# An antibody Fv against the ribonuclease P protein

The binder covers an arginine-rich surface of the ribonuclease P protein component from Gammaproteobacteria, spanning a short helix, neighbouring strands and loops, and the end of a later helix.

Target: MSPKSGENAPCRFPKTARLGTAADFRRVFARPVRSTDDYFTVQALSGHAGRARLGLAIAKRHVRRAVDRNRLKRIAREVFRHEQMRLAGIDFVVSARAPAATAQRQILAESLRQHFERLHGRIDRTDPQARRGARTSQPR

Starting Fv: VH: QVQLQQPGTDLVKPGASVKLSCKASGYDLEYSNFHWVKQRPGQGLEWIGNINLEYGYTNQNEKFKNKATLTVDKSSSTAYMHLSSLTSEDSAVYYCAINAIGEYYWGQGTTLTVSS VL: DIVMTQSQKFMSTSVGDRVSVTCKASQNIGRNLAWYQQKPGQSPKALIYSAKSRHSGVPDRFTGSGSGTDFTLTISDVQSEDLTEYFCEQYDDVPFTFGGGTKLEIK

The predicted pose of the binder on its target:
């Protein structure tokens, strides 16, 4: 049930959807399922909360400028907010790689959606990865 | 396609220390976690702890807090486990395992024998 | 510490059979459960993660099921190479812990 916290409540990213502590991050980092591309590495672990949760670990070492890190964080939160109902029960940590700092928003958003979908499929066992095994490509 | 290389055997005397190594090769290792697992005959498998290659975070089984120290060398993608004050109870096969690319791979193990 | 119990230490089966290995957690671990195969003298091989997801290269005859506290590894159409030992592991909370193992033997 969404609390009536305002007329545009669907745009919120509440505290209960955030990984809030160092312990939360360490738990996900201990044995995650992981997906990576040129822009992001996303790590996931089945959680006990009914809601999906998001942590952001965008290191200065990989993305030097604070404005770029803040931009990436905003994009990640926005994509996650739109996906979180589908991602229920899973804790995610998003880490950025250097090429993400200068990539277009649409490319970054699509990259993140694919990571969330892929990891959801691996953890929820409904679809193994975002691939279709019945395609004409040779087995991998 | 990730591979782990561990020395096959090591023989040491009680009271000594040993440093076991686990070298990873392959691609996409940046955020990998190295895990260490002990297996004695008839005792099953015991998780000792892990260490994150990228961040250096460790998680360790409290049972091994004063026995094992975990480190990594990021440049060589090698994990190390230092075992101190060895006794016969430390004789076991020690496996490393790596959580890379969302897949979990085991090394072949190092057989450690602690004998007078 | 979370205790993982595999109540059957030995199970007899035949090639072509369907067999199920069980694993019980002392508390709710969600889906954070892996299955491993270990042949004599060899290191473990990862089969299943997240309770139900097969690692790449693992044959379809290996199926994981369960969540919470009760988990099952089912092997359909058992092959001769499957007559070995299987372990579960929880990775929901540290320290990670293994079940005691179940050895499949020829009937």
């Amino acid at each position: 049930m969404s609390p009536k916290s305002g007329e545009n409540a669907p745009c919120r990213f509440p505290k209960t959807a955030r990984l809030g502590t160092a312990a939360d991050f360490r738990r996900v980092f201990a044995r995650p399922v992981r997906s990576t591309d040129d822009y992001f590495t996303v790590q996931a672990l089945s959680g006990h909360a009914g809601r999906a949760r998001l942590g952001l670990a965008i290191a200065k070492r990989h993305v030097r400028r604070a404005v770029d890190r803040n931009r990436l964080k905003r994009i990640a939160r926005e994509v996650f907010r739109h996906e979180q109902m589908r991602l229920a029960g899973i804790d995610f940590v998003v880490s950025a790689r250097a090429p993400a700092a200068t990539a277009q928003r649409q490319i970054l958003a699509e990259s993140l959606r694919q990571h969330f979908e892929r990891l959801h499929g691996r953890i929820d066992r409904t679809d193994p990865q975002a691939r279709r095994g019945a395609r004409t490509s040779q087995p991998r | 396609q990730v591979q782990l290389q561990q020395p096959g055997t090591d023989l040491v005397k009680p009271g000594a220390s040993v440093k076991l190594s686990c070298k990873a090769s392959g691609y996409d290792l940046e955020y990998s976690n190295f895990h260490w697992v002990k297996q004695r005959p008839g005792q099953g498998l015991e998780w000792i702890g892990n260490i994150n290659l990228e961040y250096g975070y460790t998680n360790q089984n409290e049972k091994f807090k004063n026995k094992a120290t975990l480190t990594v060398d990021k440049s060589s993608s090698t994990a190390y486990m230092h075992l101190s004050s060895l006794t016969s109870e430390d004789s076991a096969v020690y496996y490393c395992a790596i959580n890379a690319i969302g897949e979990y791979y085991w090394g072949q193990g190092t057989t450690l024998t602690v004998s007078s | 510490d979370i205790v993982m119990t595999q109540s059957q230490k030995f199970m007899s089966t035949s090639v072509g059979d369907r067999v199920s290995v069980t694993c019980k957690a002392s508390q709710n671990i969600g889906r954070n459960l892996a299955w491993y195969q270990q042949k004599p003298g060899q290191s473990p091989k990862a089969l299943i993660y997240s309770a139900k997801s097969r690692h790449s290269g693992v044959p379809d005859r290996f199926t994981g099921s369960g969540s919470g506290t009760d988990f099952t590894l089912t092997i359909s159409d058992v092959q001769s190479e499957d007559l070995t030992e299987y372990f579960c592991e929880q990775y929901d909370d540290v320290p990670f812990t293994f079940g005691g193992g179940t050895k499949l033997e020829i009937k």

Every structure and outcome here is a computer prediction, not a laboratory measurement. Binder residues are marked heavy or light and numbered sequentially along each chain; unmarked residues are the target's. Each candidate adds mutations to the reference, the best design so far, and mutations made together share the outcome.

## The central strands and the D124 edge

What does heavy Y31->D + light R31->H + light A34->Y do to the starting design?

Result: A large predicted loss. Heavy Y31 lies against R34, T41 and S95, whereas aspartate only grazes R34. Light H31 gives up the salt bridge to D124, and light Y34, like the alanine, hardly reaches the target's R31. The binder settles differently, plausibly because both a ring and a charge pair are gone.

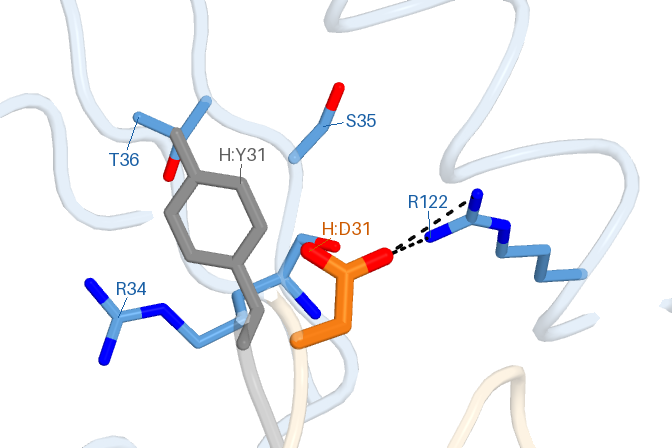
Heavy Y31->D near R34, S35 and T36, with the old binder overlaid on the new pose; close-ups show old side chains gray, new ones orange and target residues blue. In every panel, a dashed line is a polar contact in that particular model; the text counts only contacts that most of the models share.

How does light G30->Y + light R31->G + light Y49->W compare?

Result: It ranks worse. Light Y30 gains contact with H48, but glycine cannot pair with D124, and light W49 keeps R122 while losing V33. The added contact apparently does not repay these losses.

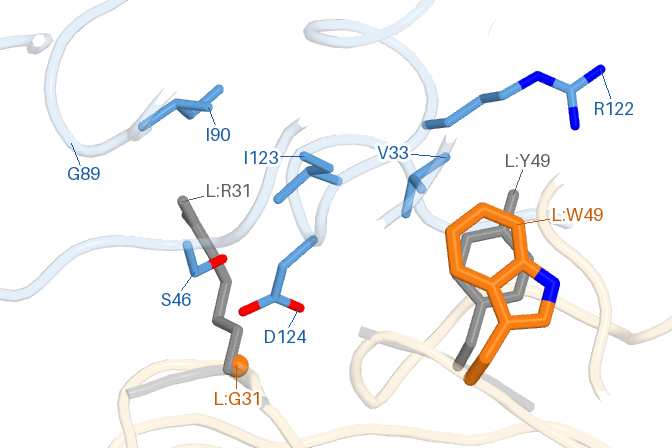
Light R31->G + light Y49->W, with target V33, S46, R122 and D124.

## The stretch from R26 to R34

What follows from heavy N33->T + heavy Y57->L + heavy G102->N?

Result: A predicted gain, and this candidate becomes the reference. Heavy T33 keeps the hydrogen bond to the F29 backbone, rests against A30 and bonds to R34, probably helped by offering both a methyl and a hydroxyl. Heavy L57 touches R26 as well as F29. Heavy N102 hydrogen-bonds to R122, which glycine scarcely reaches.

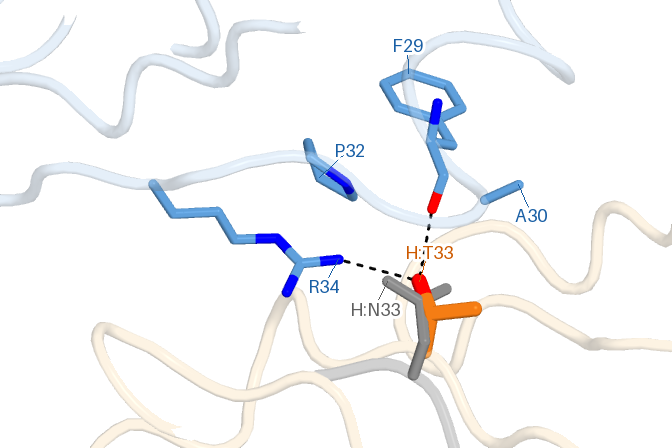
Heavy N33->T among target F29, A30, P32 and R34.

How does heavy Y31->S + heavy L57->M + light N32->S fare?

Result: It underperforms in silico. Heavy S31 keeps the backbone bond to R34 but loses tyrosine's contacts with T41, S95 and H62. Light S32 seems too short for asparagine's bond to the S46 backbone. Heavy M57 extends to F25, evidently without compensating.

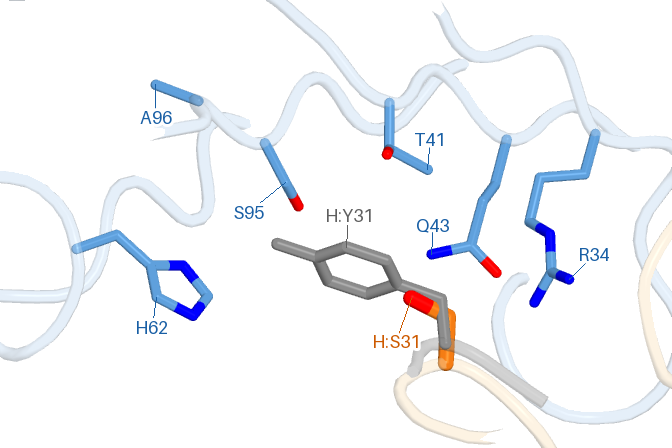
Heavy Y31->S, with target R34, T41, H62 and S95.

What about heavy Y104->F + light I29->T + light Y49->L?

Result: The candidate is inferior by the score. Heavy F104 still meets the target's R31, and light position 29 stays marginal beside H48. The clearest local change is that light L49 leaves V33, although heavy-chain bonds to R34 and R61 also disappear.

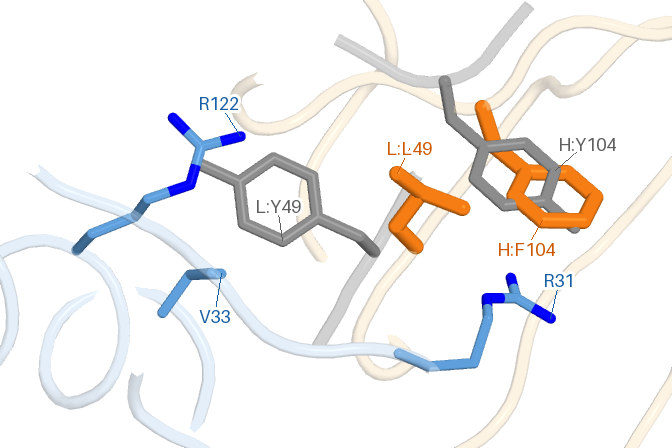
Light Y49->L + heavy Y104->F around target R31, V33 and R122.

Where does heavy E30->S + heavy N99->Y + light K52->R rank?

Result: Far worse than the reference. Heavy S30 trades a salt bridge to R61 and a hydrogen bond to H62 for a backbone bond to R34. In CDR-H3, heavy Y99 lies along target residues 31 to 34 but loses asparagine's bonds to P32 and R34. Light R52 leans on R125, bringing like charges together. Broader contact seems a poor substitute for well-placed polar bonds.

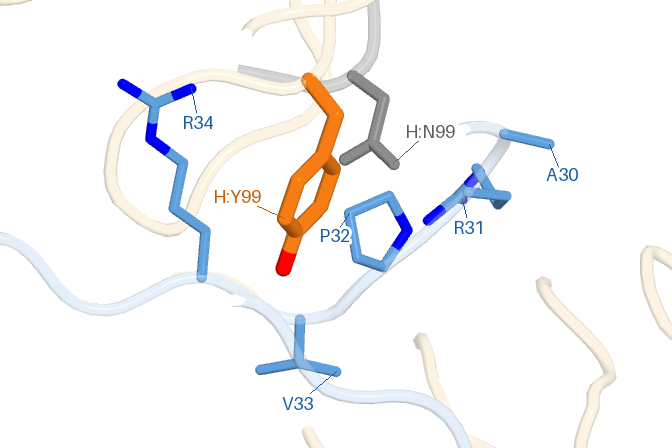
Heavy N99->Y beside target R31, P32, V33 and R34.

## The F29 patch and the S46 to H48 turn

What happens with heavy N52->Y + light N28->T + light G30->I?

Result: It outperforms the reference in silico and replaces it. Heavy Y52 sets its ring against F29, which asparagine only brushes, and hydrogen-bonds to Q43. Light I30 covers S46, G47 and H48, where glycine offers almost nothing. Light T28 remains peripheral, so the other mutations are the likelier contributors. Heavy D28 also gains a salt bridge to R97.

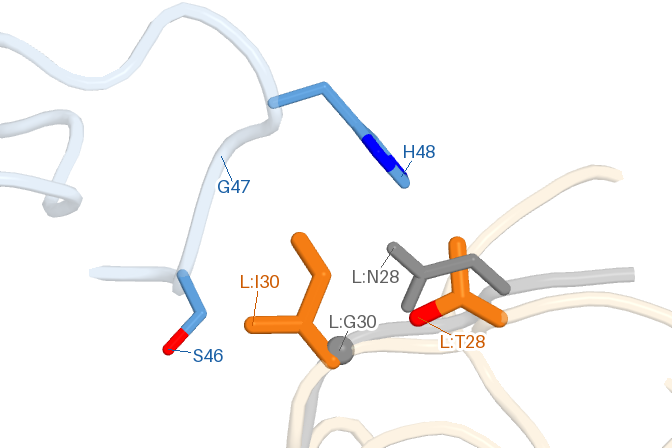
Light G30->I + light N28->T beside target S46, G47 and H48.

What is the effect of heavy Y31->L + heavy T33->W + light I30->H?

Result: It is predicted to bind far worse. Heavy L31 still touches T41 but loses S95 and H62. Heavy W33 meets F29 yet forfeits threonine's hydrogen bonds and its contact with A30, suggesting a site suited to something small and polar. Light H30 adds bonds to R27 and H48, while heavy D28 and heavy E30 lose their salt bridges.

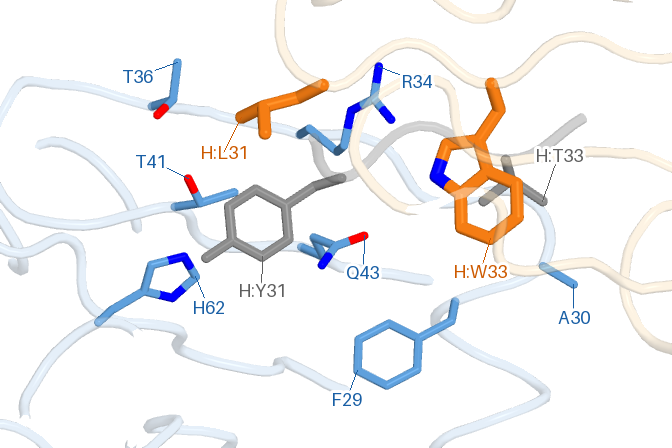
Heavy Y31->L + heavy T33->W, with target F29, A30, R34, T41 and H62.

How does heavy Y31->S + light N32->S + light S53->A perform?

Result: The mutations bring a predicted loss. The serines again give up T41, S95, H62 and the bond to S46. Light A53 lacks the hydroxyl that bonds to the R122 backbone and R125. Since the serines appear only as a pair, their separate costs are unknown.

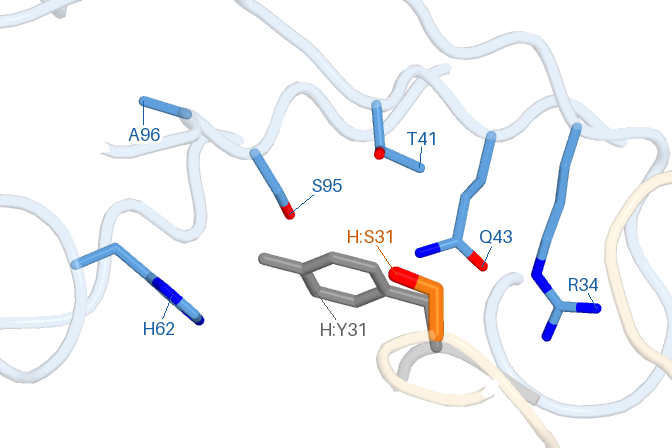
Heavy Y31->S facing target R34, T41, H62 and S95.

## CDR-H3 and its neighbours

What comes of heavy I101->V + heavy N102->Q + light T28->S?

Result: It ranks about level, and the reference stays. Heavy V101 keeps T36 but lets go of R34, heavy Q102 rests on R122 instead of hydrogen-bonding, and light S28 remains at the fringe. These positions appear to tolerate similar side chains.

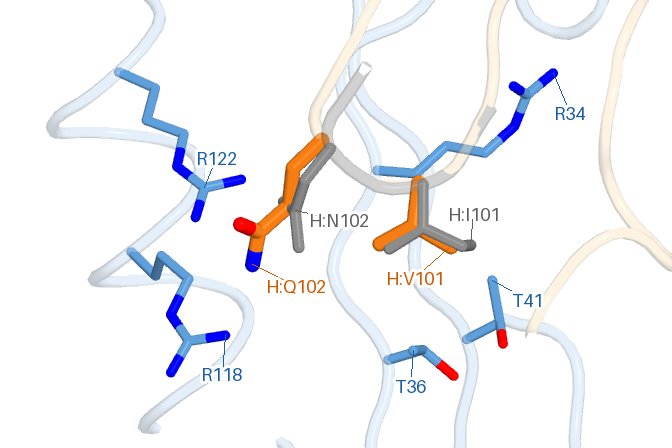
Heavy I101->V + heavy N102->Q near target R34, T36 and R122.

How does heavy Y52->L + heavy Y104->E + light N32->Y score?

Result: It is far inferior by the score. Heavy L52 keeps F29 but cannot bond to Q43. Heavy E104 replaces ring contact with a salt bridge to the target's R31, and light Y32 touches L45 without the S46 bond. The binder moves and heavy E30 loses R61 and H62, so a new charge pair is no guarantee of a gain.

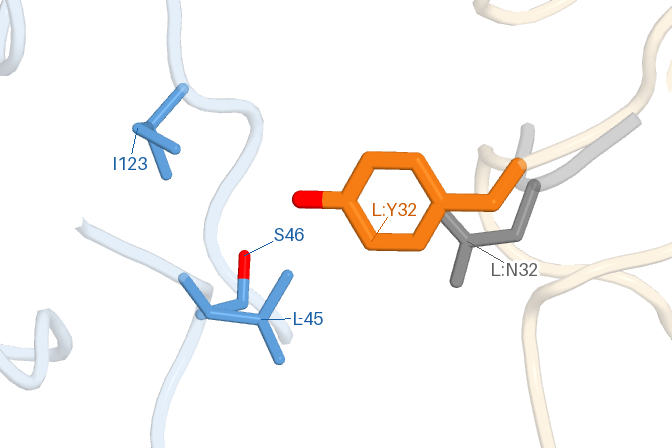
Light N32->Y near target L45, S46 and I123, with the old binder overlaid on the new pose.

## The R61 loop and the surroundings of target R31

What does heavy E30->Y + heavy Y55->D + light F96->A yield?

Result: The candidate underperforms by a wide margin in silico. Heavy Y30 abandons R61 and H62. Heavy D55 loses the ring contact with F29 and barely approaches R61 despite its complementary charge. Light A96 no longer reaches the target's A30 and R31. Each mutation removes an interaction, so any could contribute.

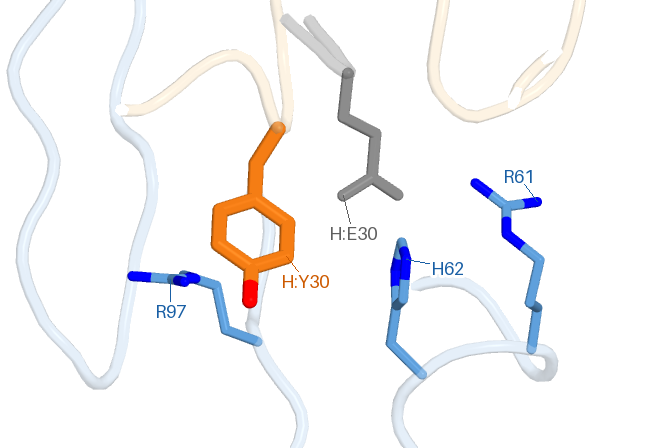
Heavy E30->Y, with target R61, H62 and R97.

What is the outcome of heavy Y55->F + heavy N59->K + light Y49->P?

Result: It ranks much worse. Heavy F55 preserves the F29 contact, making it the least likely cause. Heavy K59 loses the bond to the R26 backbone and brings positive charge near that arginine. Light P49 makes a backbone bond to the target's R31 but gives up V33 and R122, and proline may distort the framework.

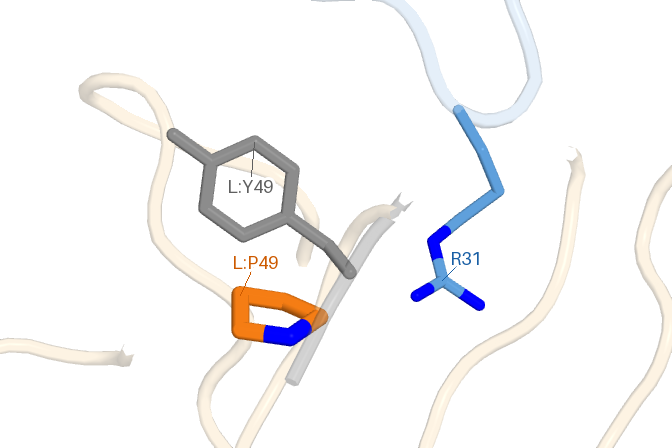
Light Y49->P beside target R31, with the old binder overlaid on the new pose.

How does light S50->G + light Y91->L + light F96->L compare?

Result: The predicted loss is large, and the binder cannot be placed reliably, so no new contacts explain it. In the reference, light Y91 touches the target's R31 and L45, light F96 touches A30 and R31, and light S50 contributes little directly. Losing both rings around that arginine is a plausible cause.

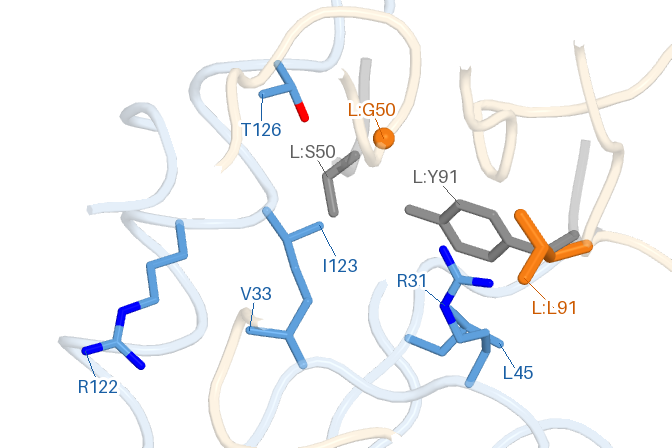
Light Y91->L + light S50->G, with target R31, V33, L45 and I123.

## The whole interface

The best design carries heavy N33->T + heavy N52->Y + heavy Y57->L + heavy G102->N + light N28->T + light G30->I. It ranks far better than the start, with a confidently predicted interface.

Final Fv: VH: QVQLQQPGTDLVKPGASVKLSCKASGYDLEYSTFHWVKQRPGQGLEWIGNIYLEYGLTNQNEKFKNKATLTVDKSSSTAYMHLSSLTSEDSAVYYCAINAINEYYWGQGTTLTVSS VL: DIVMTQSQKFMSTSVGDRVSVTCKASQTIIRNLAWYQQKPGQSPKALIYSAKSRHSGVPDRFTGSGSGTDFTLTISDVQSEDLTEYFCEQYDDVPFTFGGGTKLEIK

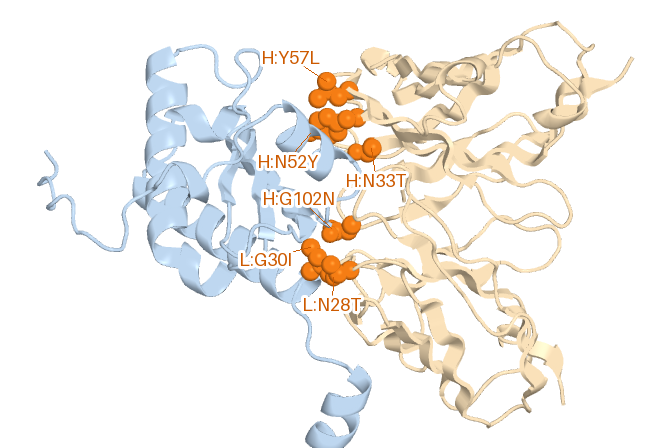
The final complex, with the target pale blue, the binder pale orange and side chains differing from the start as orange spheres.

The predictions favor a binder that grips the target's F29 to R34 stretch. Around F29 they favor heavy Y52, Y55 and L57. Around the target's R31 they favor aromatic rings at light 91, light 96 and heavy 104. Compact polar residues, heavy T33 and heavy N99, bond to this stretch's backbone.

On the flanks, the models prefer tyrosine at heavy 31 for T41, S95 and H62, and at light 49 for V33 and R122. The S46 turn suits light I30 and light N32. Opposite charges complete the rim: heavy E30 for R61, light R31 for D124, and the unmutated heavy D28 and light D92 for R97 and R27.

Judging from these combined mutations, the predictions disfavor bulky residues at heavy 33 or 99, stripping out the contacting rings, breaking the rim's salt bridges, and adding positive charge beside target arginines. Similar side chains seem acceptable at heavy 101, heavy 102 and light 28.